# Changing a nanobody against molybdopterin synthase

The target is the molybdopterin synthase catalytic subunit from Acinetobacter.

Target sequence: MNQNKTQLKQFKRVQNNPLLQEFFDDIQSFPECGGIAVFMGTVRNHHNGKQVKSLQYTAYVPLAEKLIRQIEIEVQKKFGVSYIRVVHRVGLLEIGEMAIIAICYAPHRKEAFAACEEAVERVKHEAPIWKLEFYMDGSSQHVEGCCIRTD

Starting nanobody, numbered sequentially: QVQLQESGGGLVQAGGSLRLSCAASGRTFRIEYMGWFRQAPGKEREFVAAVDLEDDSTYYADSVKGRFTISRDNAKNTVFLQMNSLKPEDTAVYYCAGSNRLLLEFNAEKFNYWGKGTQVTVSS

The predicted pose of the binder on its target:
Amino acid sequence: MNQNKTQLKQFKRVQNNPLLQEFFDDIQSFPECGGIAVFMGTVRNHHNGKQVKSLQYTAYVPLAEKLIRQIEIEVQKKFGVSYIRVVHRVGLLEIGEMAIIAICYAPHRKEAFAACEEAVERVKHEAPIWKLEFYMDGSSQHVEGCCIRTD
Amino acid sequence: QVQLQESGGGLVQAGGSLRLSCAASGRTFRIEYMGWFRQAPGKEREFVAAVDLEDDSTYYADSVKGRFTISRDNAKNTVFLQMNSLKPEDTAVYYCAGSNRLLLEFNAEKFNYWGKGTQVTVSS
């Protein structure tokens, strides 16, 4: 039985499941746009030389929601795009599951890609979302990352 | 897949009050702003009021500021426009509108969803 989605503003930027199929429901709302850029960040099977088993994401949800929305507003204005949304998943994720998705609608592809890239980078560095990596050898490590990023 | 239905329009004497309601249904979860526009015969559709559904910030056209109040009841998926101190110049078809955009300005082209409108007539 499908859940009734009649309540206003149920869309959350920090949630347990990404709403992937619903991202594209909005295409006809943006007839001025000829470019859509999408980024999907998934759980990789390794990090810093270790074999990753799974990830746990946690967040300070009220602040994360506000900061992601503010980033969207600022990026939209900076690049002149019509729509930008970033969703970050929390909870336990397995290899290959999507941790973050960003979608941008813009008049042309250049600004769509630029806005999408900057929005993701800012969310990763600025939002209070933390990850705990679990490795195949049974160890685990919190990944500190907000203002120090090494690829 | 979003439907908006207005109610509460009618005929009222100058100085009177009306309260418009807009019921939203369908896939409404992505709407960021709800608002009201109006259109008098022979004129362009003009912005009246809007509410930011994230933080309940409200916005008004200068012509209605202080007389009209926008509010909402998220539990009932309803937005209201309380119109006080009505003037003959407020006579128009009033439209409920919704936008899934993060708005920097409130013009009609930025709103994605529209109701069918309800007539408000203010007599002298």

All structures and outcomes here are computational predictions, not assay measurements.

## G26R

The starting nanobody is the first working design. Its G26, in CDR1, lightly brushes target K5 and T6. The G26R mutant is predicted to bind worse. It has no reliable pose, but arginine may restrict the backbone or bring unwelcome positive charge near K5.

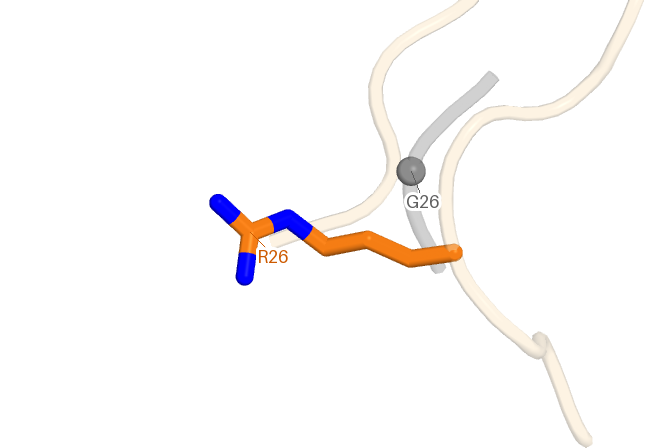
G26R, with no target residue near enough to draw; close-ups show old side chains gray, new ones orange and target residues blue. These views use one predicted model apiece and draw its polar contacts as dashes; a bond that most other predictions lack is treated as absent in the text.

## G26A/R27N/R30D

Beside G26, binder R27 forms a salt bridge with target D25. Binder R30 pairs with target D26 and contacts F11, E22 and F23. This mutant is predicted to be a far weaker binder than the working design. Its placement is uncertain, but trading two positive charges for a negative one plausibly mismatches this acidic patch.

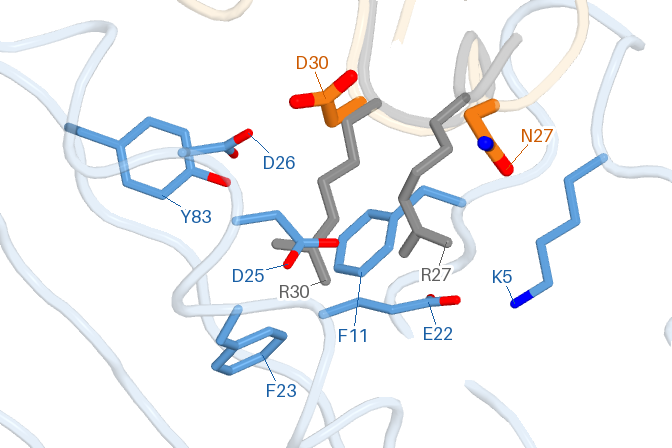
R30D and R27N laid onto the earlier pose, with target E22, D25 and D26.

## E54Q/L102V/N112F

Binder E54, in CDR2, pairs with target K9. In CDR3, L102 rests against target R69, E72, I73 and R85, and N112 hydrogen-bonds to the backbone of target S29. The mutant behaves as a severely compromised binder in the model. No dependable pose emerges; lost charge, a shorter side chain or a lost hydrogen bond could each contribute.

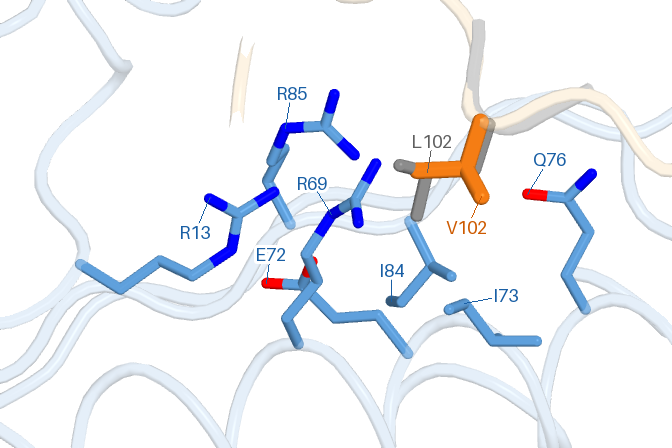
L102V with target R69, E72, I73 and R85.

## L104R

Binder L104, in CDR3, only grazes target Q76. L104R is expected to lower affinity sharply. The model cannot place the mutant with confidence, though repulsion from nearby target K77 is one possible cause.

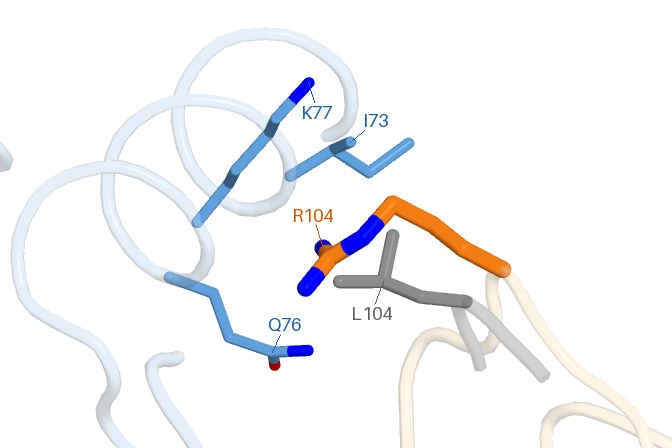
L104R with target I73, Q76 and K77.

## R27K/F29Y/L53P

Binder R27 pairs with target D25, F29 lies against target K5, Q10 and F11, and L53 in CDR2 covers target L8 and K9. Against the working design, this mutant likely loses heavily on binding. Its pose is unresolved. Proline could distort CDR2, but the three effects cannot be separated.

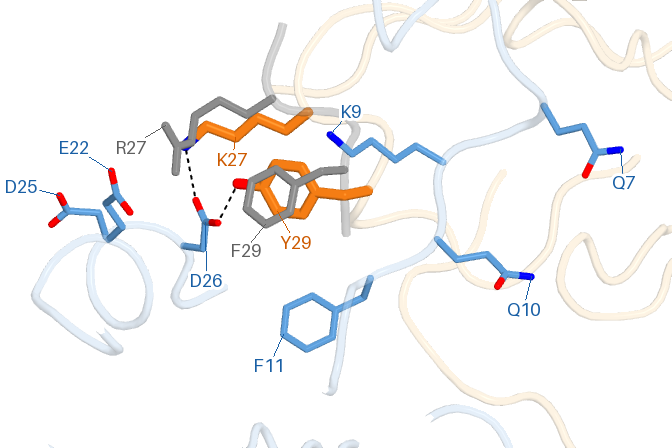
F29Y and R27K with target Q10, F11, D25 and D26.

## L102F

Binder L102 sits between a target helix, carrying R69, E72 and I73, and the strand residue R85. If L102F were made, binding would probably be badly compromised. No trustworthy pose results, which suggests that a rigid ring fits this space less well than leucine.

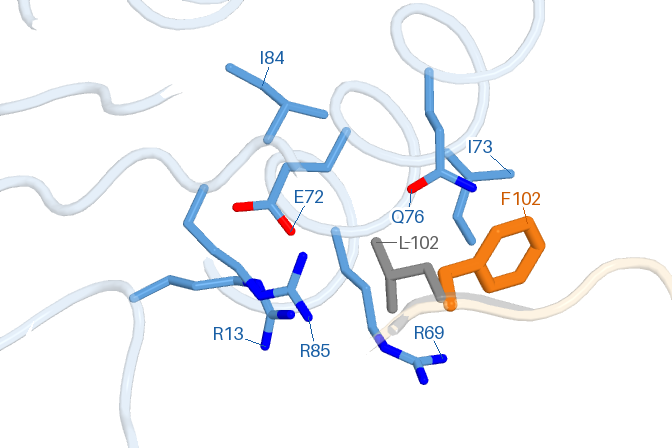
L102F laid onto the earlier pose, with target R69, E72, I73 and R85.

## R30K/L53K/N100T

Binder R30 pairs with target D26, and L53 covers target L8 and K9. N100, in CDR3, hydrogen-bonds to target D26 and, through its backbone, to R85. The mutant is predicted to bind far worse and has no clear pose. Lysine beside target K9 may be unfavorable, although either other change could matter.

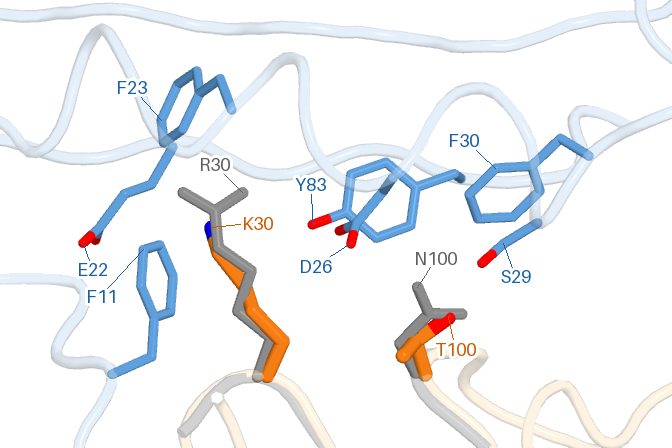
R30K and N100T laid onto the earlier pose, with target E22, D26 and F30.

## N100F

Binder N100 offers a small polar side chain to target D26. The N100F mutant is predicted to be a stronger binder and becomes the working design. The ring settles against target Q28, F30 and Y83, the backbone bond to R85 survives, and binder R27 gains a salt bridge with D26. Burying nonpolar surface beside two aromatic residues probably outweighs the lost hydrogen bond.

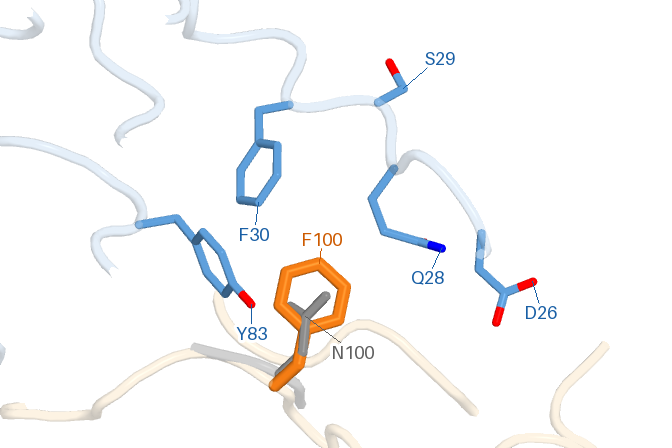
N100F with target D26, Q28, F30 and Y83.

## R30F/F100W/L104W

Binder R30 now only skims the area around target E22 and D26. F100 meets target Q28, F30 and Y83, and L104 leans on target K77. The mutant behaves as a much poorer binder in the model, without a settled pose. Three bulky rings may crowd the interface, and a positive charge is also lost.

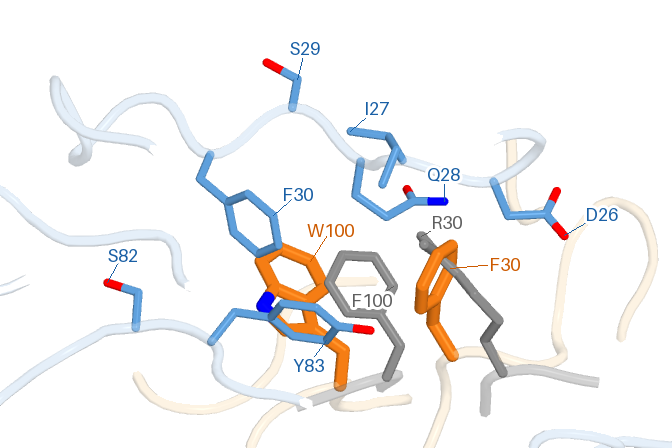
R30F and F100W with target D26, F30 and Y83.

## D52E

Binder D52, in CDR2, forms a salt bridge with target R69. D52E is expected to lower affinity greatly. The charge is preserved and no reliable pose is available, so the contacts leave this loss unexplained.

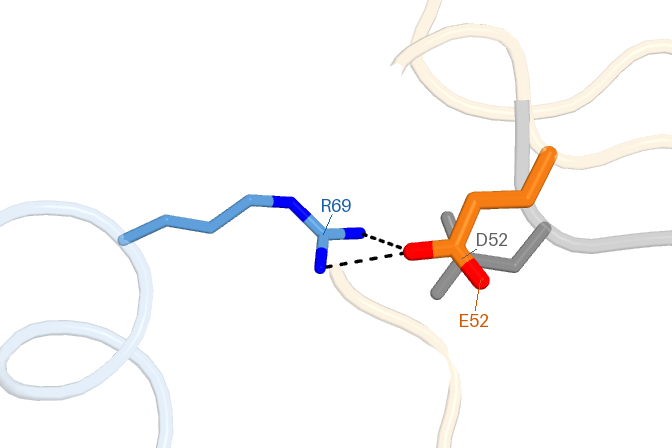
D52E with target R69.

## F111Y

Binder F111, in CDR3, has no lasting contact with the target. Against the working design, F111Y likely loses by a wide margin. Tyrosine makes no steady contact either, while binder R27 loses its bridge to target D26 and a few contacts form elsewhere. Any effect is presumably indirect.

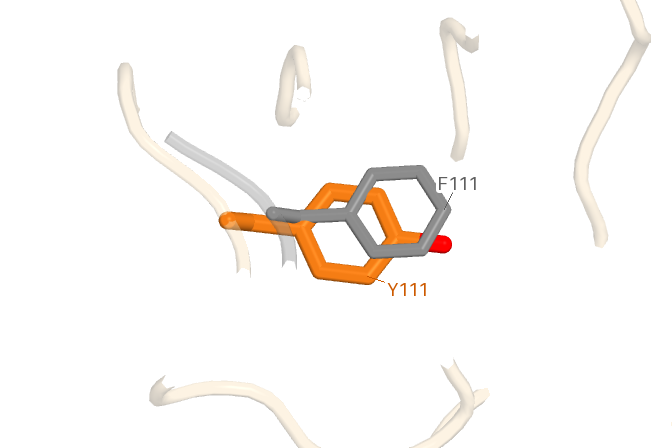
F111Y, with no target residue near enough to draw.

## I31S/Y33S/D52M

In CDR1, binder I31 rests on target L8 and Y33 grazes target R69, the partner of binder D52. If these changes were made, binding would probably be severely weakened. The pose is uncertain, but the mutant gives up both nonpolar cover for L8 and a charge opposite R69.

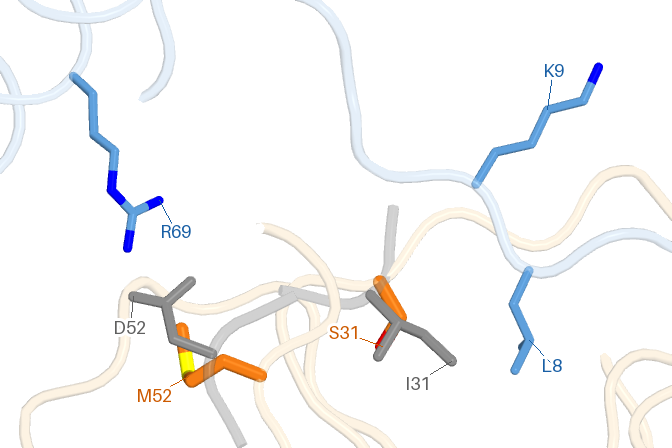
I31S and D52M with target L8, K9 and R69.

## R30K

Binder R30 lightly touches several target residues, including F11, E22 and D26. The R30K mutant is predicted to bind worse. Lysine contacts F11 and E22 and pairs with D26, but binder R27 loses its own bridge to D26, and F29 loses a backbone bond to target K5. The new contacts may come at the expense of the rest of CDR1.

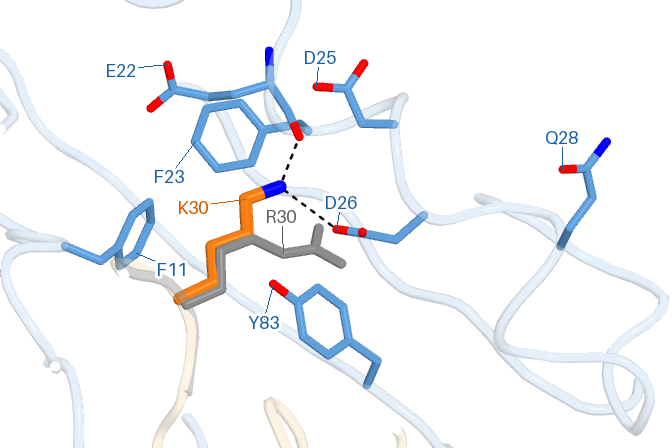
R30K with target F11, E22 and D26.

## T28L/A108P/F111Y

Binder T28, in CDR1, hydrogen-bonds to the backbone of target K5 through L8 and rests on L8. A108 and F111, in CDR3, make no steady target contacts. This mutant is predicted to be a stronger binder and becomes the working design.

L28 keeps the backbone bond to K5 and lies along T6, Q7 and L8, while P108 and Y111 make no lasting contact. Broader packing by leucine is a plausible benefit, but this comparison cannot assign credit. F111Y, unfavorable alone, is tolerated in this combination.

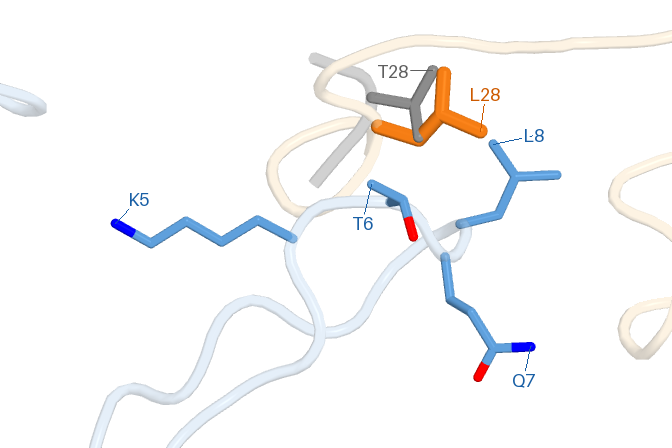
T28L with target K5, T6, Q7 and L8.

## M34I/D52E/R101N

Binder M34 touches target L8, and D52 pairs with target R69. R101, in CDR3, contacts target S29 and F30 and bridges to target E32. The mutant behaves as an equivalent binder in the model, and the working design is retained.

I34 and E52 preserve their predecessors' contacts, N101 switches to a hydrogen bond with target Q76, and binder E54 gains a bridge to R69. Gains and losses may cancel. The earlier cost of D52E appears to depend on the surrounding sequence.

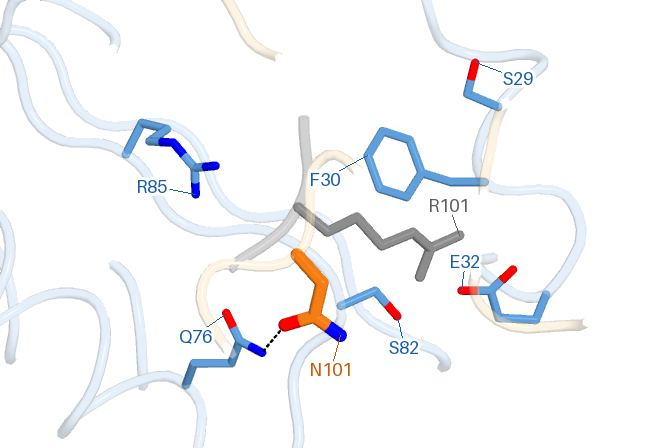
R101N with target S29, F30, E32 and Q76.

## F29Y

Binder F29 nestles among target Q3, K5, Q10, F11 and E22, with backbone bonds to K5, Q10 and F11. F29Y is expected to lower affinity. Tyrosine loses the E22 contact and the backbone bond to Q10, and binder D52 loses its bridge to target R69. The added hydroxyl may shift a closely fitted ring.

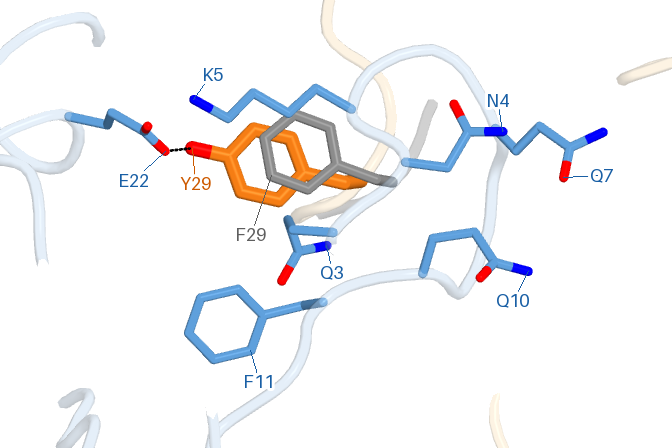
F29Y with target K5, Q10, F11 and E22.

## L28T

Binder L28 lies along target T6, Q7 and L8 and shares a backbone bond with K5. Against the working design, L28T likely loses heavily on binding. Threonine retains only the L8 contact. This reversal isolates position 28: with P108 and Y111 present, leucine matters, probably because its larger nonpolar surface holds the target loop against CDR1.

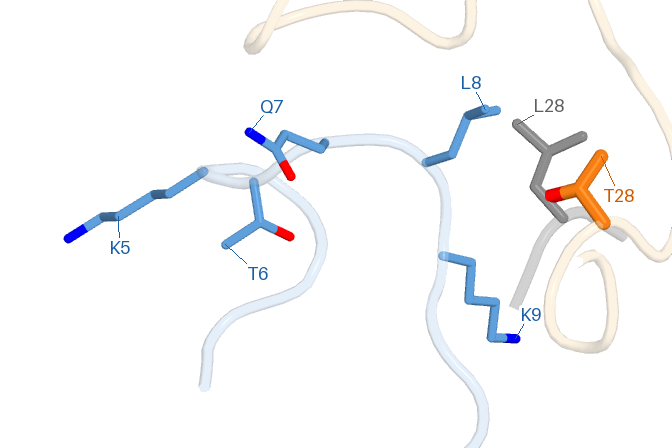
L28T with target K5, T6, Q7 and L8.

## F29H/L53I/R101D

Binder F29 sits against target Q10, F11 and their neighbors, L53 covers target L8 and K9, and R101 pairs with target E32. If these changes were made, binding would probably be greatly compromised.

H29 keeps contact only with K5 and F11, I53 preserves leucine's contacts, and D101 turns to target Q76. A smaller polar ring and a reversed charge are both plausible costs, though neither is tested alone.

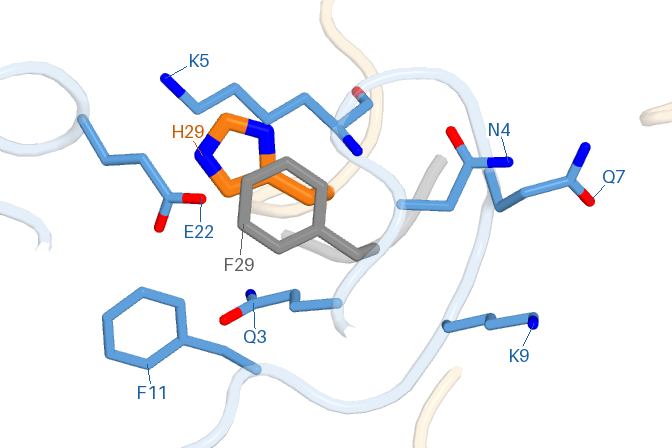
F29H with target K5, F11 and E22.

## The final design

The best design carries T28L/N100F/A108P/F111Y. It is predicted to bind far better than the starting nanobody, with moderate confidence in the modelled interface.

Final sequence: QVQLQESGGGLVQAGGSLRLSCAASGRLFRIEYMGWFRQAPGKEREFVAAVDLEDDSTYYADSVKGRFTISRDNAKNTVFLQMNSLKPEDTAVYYCAGSFRLLLEFNPEKYNYWGKGTQVTVSS

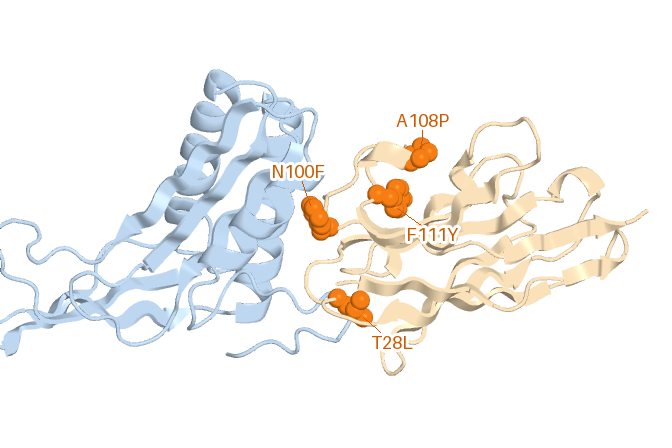
The final complex, with the target pale blue, the binder pale orange and side chains that differ from the start as orange spheres.

## What the predictions favor

Along the target's N-terminal loop, the predictions favor nonpolar side chains and backbone hydrogen bonds. Binder L28 and F29 supply both, while I31, M34 and L53 help cover target L8. In CDR3, they favor phenylalanine at 100, against target F30 and Y83, and leucine at 102 and 104, against the helix running from R69 to K77.

Complementary charges surround this packing. Binder R27 and R30 face target E22 and D26. Binder E32, D52 and E54 meet the basic group of target K9, R13, R69 and R85. Binder R101 pairs with target E32, although one combination replaces it without a predicted loss.

The single changes argue against arginine at binder positions 26 and 104, threonine at 28, tyrosine at 29, lysine at 30 and phenylalanine at 102. D52E and F111Y are unfavorable alone but tolerated in combinations, so even conservative changes need to be judged in the sequence that will carry them.